# Reading the interface between a minibinder and a DUF4275 protein

The target is a DUF4275 family protein from Planococcaceae, or possibly one domain of it.

Target sequence: MDEFIQTQTNRLQAINVGYEVVPNSNNEMEQRWEEAFAIGISKSQKRKLAFKQCMWNVFSWGKIKCLKEHQAKGAFDLQKKAGCYLICTSSEEAIFISKASRLKAKDITHIGSDLYIVDDRFTWTYVLTHEEDCGPYFYKP

Starting binder, a 65-residue helical minibinder: GNDEMYDMFEVLLSKLSDGQVEEVKERARQLKKEAKAAGAPEALVMFYHILKNAAITIQSERAEQ

Folding the sequences together gives this model.
């Protein structure tokens, strides 16, 4: 079990939130995220952004306008939530939360990695990065 | 703008060793944090951010060779 899964499931258990560990073979979830939120950014631009390693650079370079920092946290807190995925870059597993209605920004933490939270229909995303001066970001196209 | 800065950084970094690219990456990361904390103009913060990103891209491409 990788460190991402162990860390997040321990925290979800501590706040009594049900979850499933689901496969993320061949970066399937990252591909869905890209199709939903970054489809309009060219391959050449994505290379310059180091998108493969840091998808969140679409926000940090201003290629996609989004809410940041305090405003992102507020938007995530106010967002009506049903099911959500928690995705960590390069993890072969992701976490699905079928009833995410009570999750707040204060409940979400990460340790040294990028965390992409997305609703089950990929209509909005809340992103925390491994760089303390970048993000969080909230984007709903 | 940012694309032109990236292109310039890529040319310069491509001439550096793996160790030198890593040093530039870490220095750029630190300078970005210091600039933001000091309230520097966003253009300067972006300058360092793009430099760091260029170093990451060079490292990734070298690792795939």
């Amino acid at each position: 079990m990788d460190e991402f899964i162990q860390t997040q499931t321990n925290r979800l258990q501590a706040i009594n939130v049900g979850y499933e560990v689901v496969p993320n073979s061949n970066n399937e979830m990252e591909q869905r995220w890209e199709e939903a939120f970054a489809i309009g950014i060219s391959k050449s631009q994505k290379r310059k952004l180091a998108f493969k390693q840091c998808m969140w650079n679409v926000f940090s370079w201003g290629k996609i306008k989004c809410l940041k920092e305090h405003q992102a946290k507020g938007a995530f807190d106010l967002q009506k939530k049903a099911g959500c995925y928690l995705i960590c870059t390069s993890s072969e597993e992701a976490i699905f939360i079928s009833k995410a209605s009570r999750l707040k920004a204060k409940d979400i933490t990460h340790i040294g990695s990028d965390l992409y939270i997305v609703d089950d229909r990929f209509t909005w995303t809340y992103v925390l990065t491994h760089e303390e001066d970048c993000g969080p970001y909230f984007y709903k196209p | 703008g940012n694309d032109e800065m990236y292109d310039m950084f890529e040319v310069l970094l491509s001439k550096l060793s793996d160790g030198q690219v890593e040093e530039v990456k870490e220095r750029a990361r630190q300078l970005k944090k210091e600039a933001k904390a000091a309230g520097a103009p966003e253009a300067l913060v972006m300058f360092y951010h793009i430099l760091k990103n260029a170093a990451i891209t060079i490292q990734s491409e070298r690792a795939e060779q």

The site on the target includes a mostly helical stretch from Q45 to K63, which presents the basic side chains R47, K48 and K52 and the aromatic ring of W61, and a loop carrying the acidic E131, E132 and D133.

All structures and effects on binding here are computed by a model rather than measured. Each mutant is compared with the parent, the best design so far, and its edits are carried forward only if it improves on that parent.

## 1. T57S and S60Y

In binder helix 3, T57 hydrogen-bonds to the backbone of target R47, and S60 to target Q53. By the model, this mutant is about as likely to bind as the parent, so neither edit is kept. S57 only grazes the target, Y60 rests against target A50 and Q53, and binder H49 loses its hydrogen bond to target N57. New packing may offset the lost bonds.

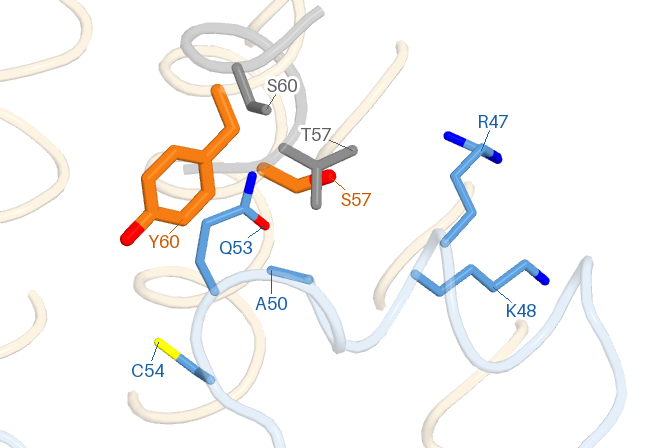
T57S and S60Y, with old side chains in gray, new ones in orange, and target R47, K48, A50 and Q53 in blue. Only one of the repeated predictions is pictured each time, with dashes for its possible hydrogen bonds; some don't hold up in repeat predictions, and the text doesn't count them.

## 2. E10T

E10, in binder helix 1, forms a salt bridge with target R47. The model finds the threonine mutant less likely to bind. T10 makes no lasting contact with the target, probably because it lacks both glutamate's reach and its charge.

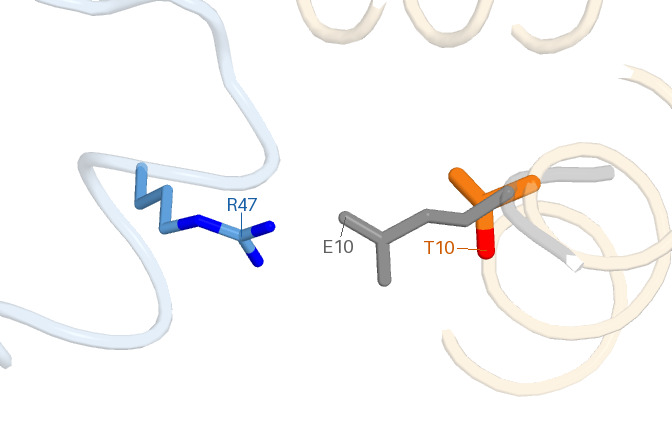
E10T beside target R47.

## 3. E10V

Valine now replaces the same partner of target R47. Binding is again less likely in the model. The nonpolar side chain cannot replace the salt bridge, and binder T57 also loses its bond to the R47 backbone, suggesting that E10 helps hold that residue in place.

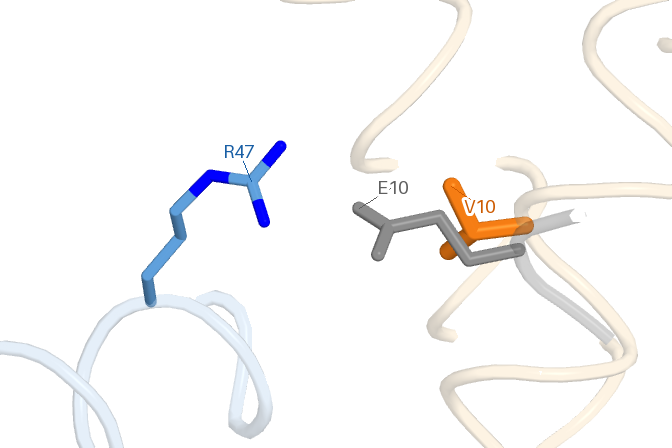
E10V beside target R47.

## 4. D3Y

In binder helix 1, D3 hydrogen-bonds to target Q45 and pairs with target K63. The modelled likelihood of binding is essentially unchanged, and D3 stays. Y3 lies against target Q45, K48 and W61, while binder N53 gains a hydrogen bond to target N57. These gains appear to balance the lost polar contacts.

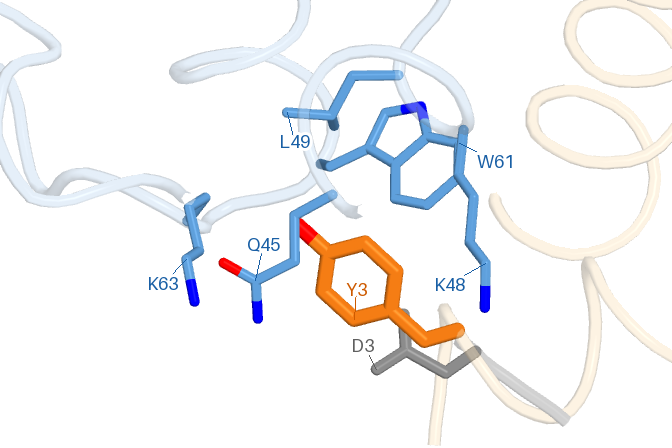
D3Y with target Q45, K48, W61 and K63.

## 5. E10N

Asparagine puts a neutral amide where binder E10 pairs with target R47. This mutant is less likely to bind, by the model. N10 only brushes R47, so polarity alone seems insufficient.

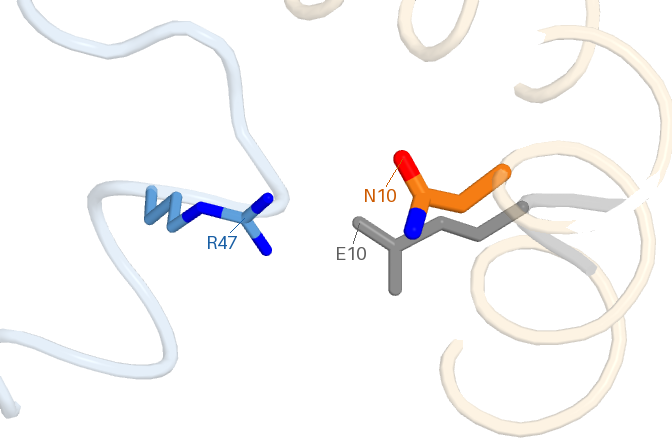
E10N beside target R47.

## 6. E10D and E64I

Binder E10 pairs with target R47, and E64, at the end of helix 3, with target K52. Together the edits lower the predicted chance of binding. D10 keeps the charge but scarcely reaches R47, and I64 finds no stable partner. Either loss could be responsible, although every replacement at position 10 fits a need for glutamate's length and charge together.

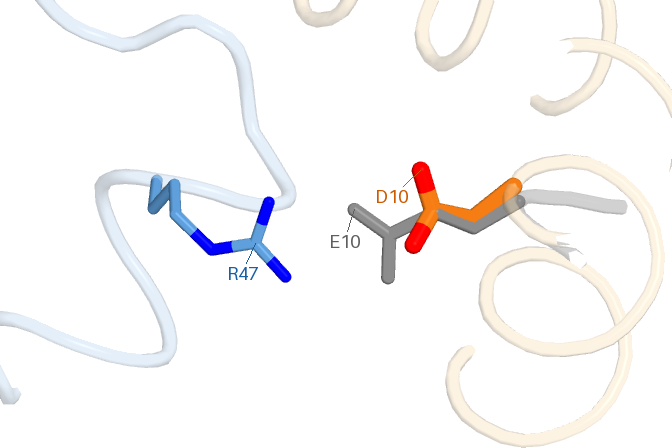
E10D beside target R47.

## 7. H49R

H49, in binder helix 3, sits against target W56 and S60 and hydrogen-bonds to target N57 and S60. With arginine, the model considers binding less likely. R49 touches target S60 and W61 and bonds to the S60 backbone, but gives up W56 and N57. Contacts shift elsewhere too, with binder Y6 leaving W61. The compact histidine ring probably fits here better than a long, flexible chain.

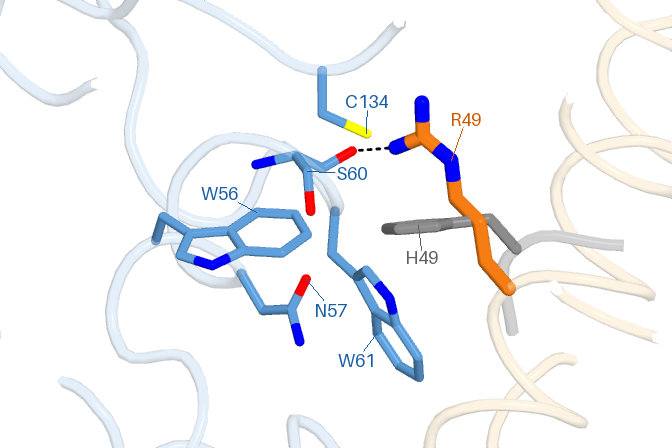
H49R among target W56, N57, S60 and W61.

## 8. Y6I

Binder Y6, in helix 1, leans on target K48 and W61. The isoleucine mutant is far less likely to bind, by the model. I6 touches the same residues, while binder N2 loses its packing against W61 and binder D3 gains some against K48. These shifts hardly explain so large a drop; perhaps a broad aromatic ring covers this surface better.

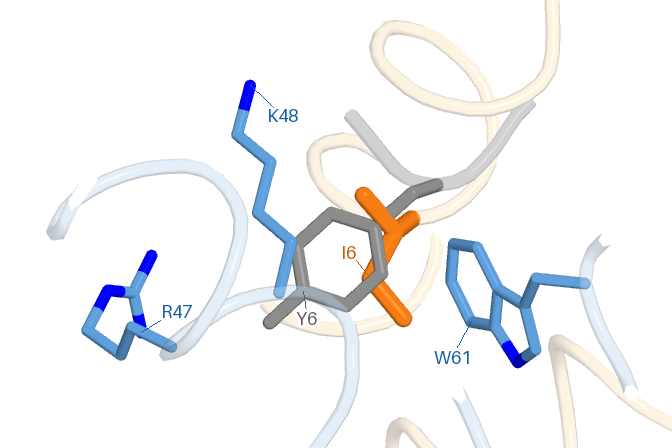
Y6I with target R47, K48 and W61.

## 9. K36Q

From binder helix 2, K36 forms a salt bridge with target E69 and a hydrogen bond to the backbone of target D133. Glutamine makes binding less likely, according to the model. Q36 merely rests against D133, suggesting that this acidic region prefers a positively charged donor.

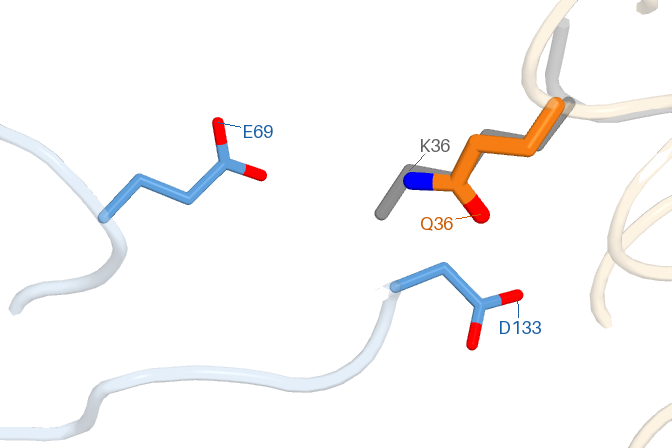
K36Q with target E69 and D133.

## 10. K32R

Binder K32, also in helix 2, pairs with target E131 and D133. The model judges this mutant more likely to bind, and it becomes the parent. R32 keeps the same partners, while binder K52 stops packing against E131. No new contact explains the gain, but arginine's broad guanidinium group may span the carboxylates more comfortably.

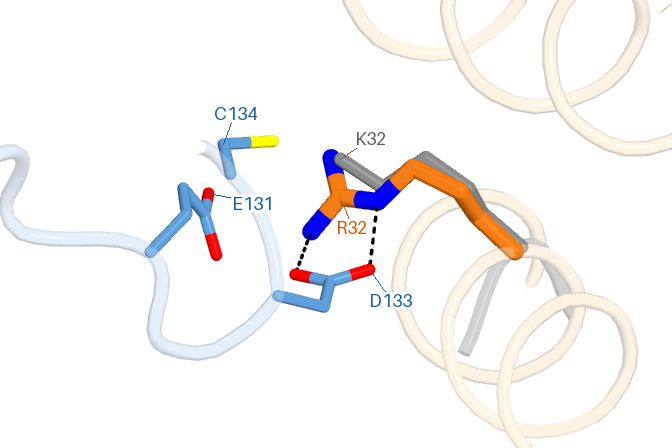
K32R with target E131, D133 and C134.

## 11. N2K and D3Y

In the parent, binder N2 touches target W61 and hydrogen-bonds to its backbone, while D3 engages target Q45 and K63. Predicted binding becomes more likely, and both edits join K32R in the parent. K2 preserves the asparagine's contacts, Y3 settles against target Q45, K48 and W61, and binder N53 gains packing and a hydrogen bond with W61. D3Y alone makes no clear difference in the earlier parent, so the gain may come from N2K, the pairing or the changed background.

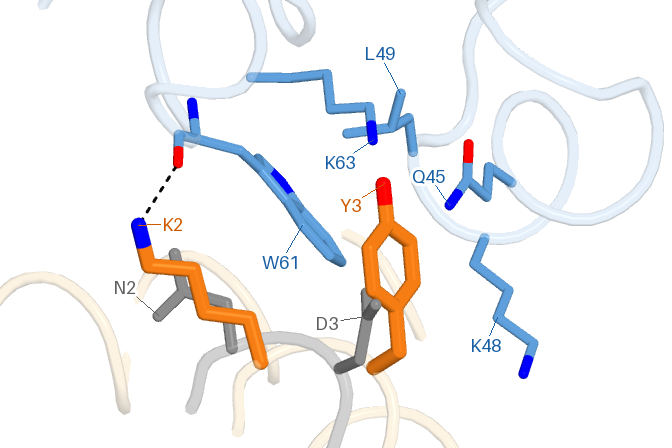
N2K and D3Y with target Q45, K48, W61 and K63.

## 12. I50L

I50, in binder helix 3, presses against target W61. By the model, leucine leaves the design far less likely to bind. L50 still touches W61, but binder N53 loses its hydrogen bonds to target N57 and W61. Moving a side-chain branch may be enough to disturb the neighboring polar contacts.

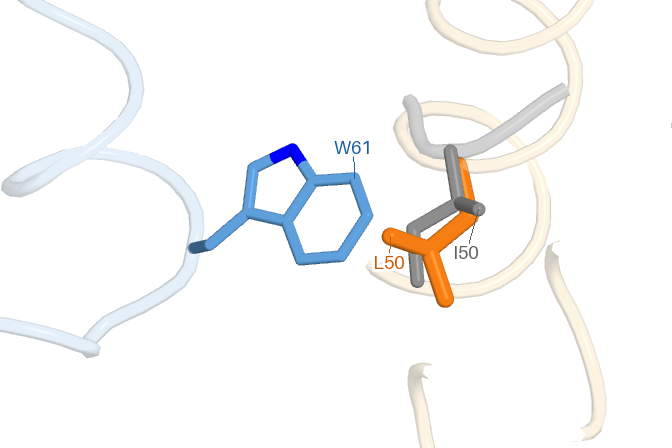
I50L beside target W61.

## 13. Y3R and D7E

Binder Y3 covers target Q45, K48 and W61, and D7 forms a salt bridge with K48. The modelled chance of binding falls sharply. The model cannot place this mutant reliably, so its contacts cannot be read. Arginine near the target's lysines could be repelled, or the longer acid could fit poorly, but the edits are not tested separately.

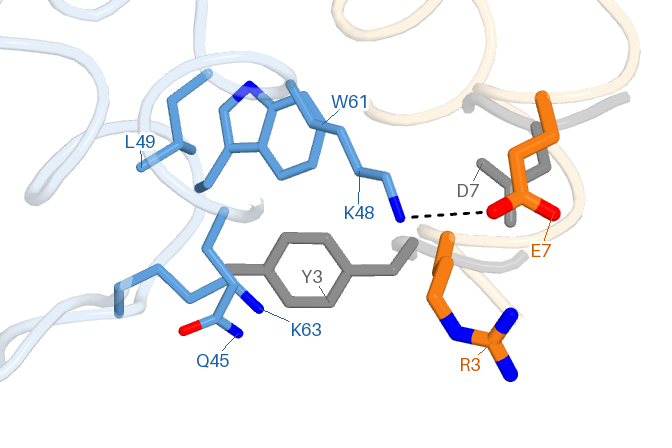
Y3R and D7E with target Q45, K48, W61 and K63.

## 14. E61Y

E61, in binder helix 3, makes a salt bridge with target R47. The tyrosine mutant is less likely to bind in the model. Y61 finds no consistent contact, and a new salt bridge between binder R29 and target E131 apparently fails to compensate.

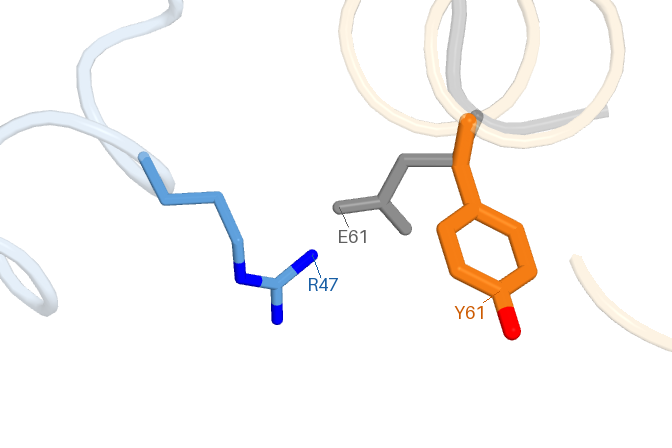
E61Y beside target R47.

## 15. E61K

Lysine reverses the charge where binder E61 meets target R47. Binding is far less likely, by the model. K61 has no stable hold on the target either, and repulsion from R47 would explain why it costs more than neutral tyrosine.

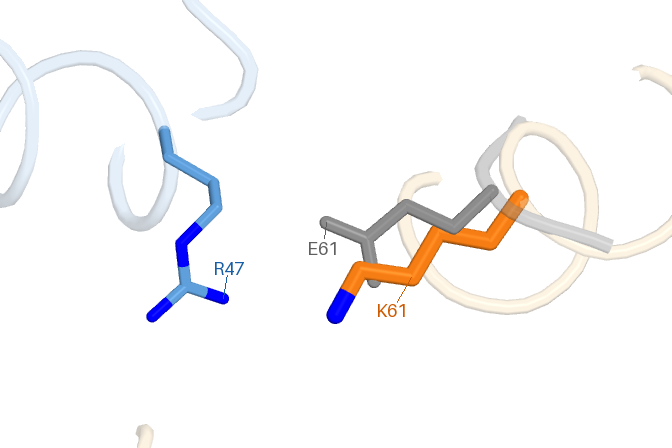
E61K beside target R47.

## 16. D7S

Serine replaces binder D7, the helix 1 partner of target K48. The model rates this mutant much less likely to bind. S7 hardly meets K48, which suggests that a small hydroxyl cannot stand in for the salt bridge.

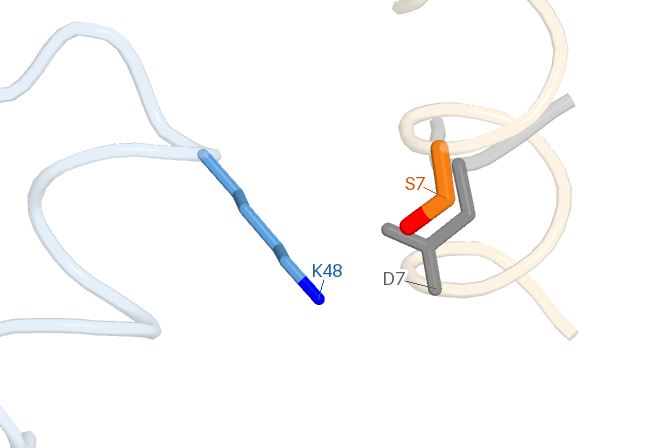
D7S beside target K48.

## 17. N53D

N53, in binder helix 3, hydrogen-bonds to target N57 and W61 and lies against W61. With aspartate the design is more likely to bind, by the model, and the edit is kept. D53 retains those contacts, binder Y6 gains a hydrogen bond to target R47, and binder R29 pairs with target E131. A carboxylate of similar size may accept hydrogen bonds more strongly and suit this basic stretch.

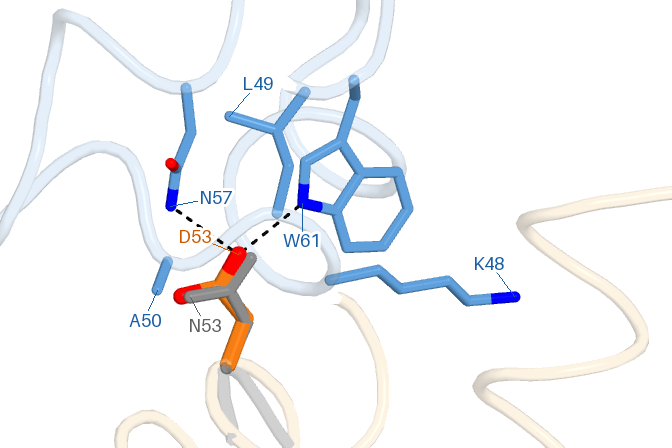
N53D with target K48, A50, N57 and W61.

## What this target wants from a binder

The best design is mutant 17, which carries N2K, D3Y, K32R and N53D. By the model it is far more likely to bind than the starting design, and its interface is predicted with confidence.

Final sequence: GKYEMYDMFEVLLSKLSDGQVEEVKERARQLRKEAKAAGAPEALVMFYHILKDAAITIQSERAEQ

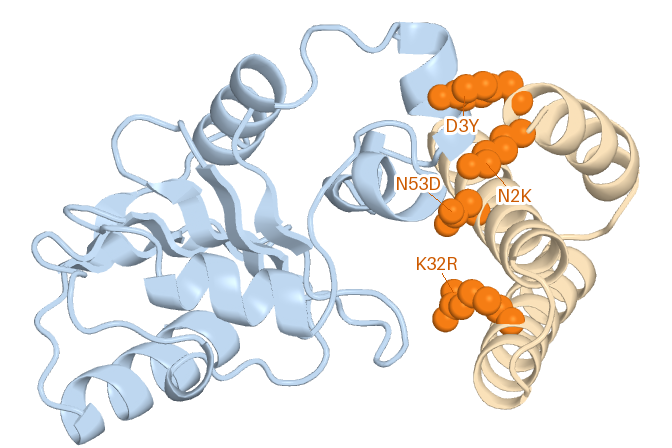
The whole final complex, with the target in pale blue, the binder in pale orange, and side chains that differ from the start as orange spheres.

The predictions favor a close fit around target W61, with tyrosine at binder position 6, isoleucine at 50, histidine at 49 and aspartate at 53, the last two hydrogen-bonding to target N57. Lysine at 2 and tyrosine at 3 are favored when introduced together.

Around this core, the predictions favor complementary charges. Binder E10 and E61 face target R47, and binder D7 faces target K48. The target's acidic loop is best met by basic side chains on helix 2, notably arginine at 32 and lysine at 36.

The edits to avoid, by the model, are those that neutralize or reverse these charges or reshape the side chains at 6, 49 and 50. Even a swap as mild as isoleucine to leucine can keep its own contact and still carry a large predicted cost.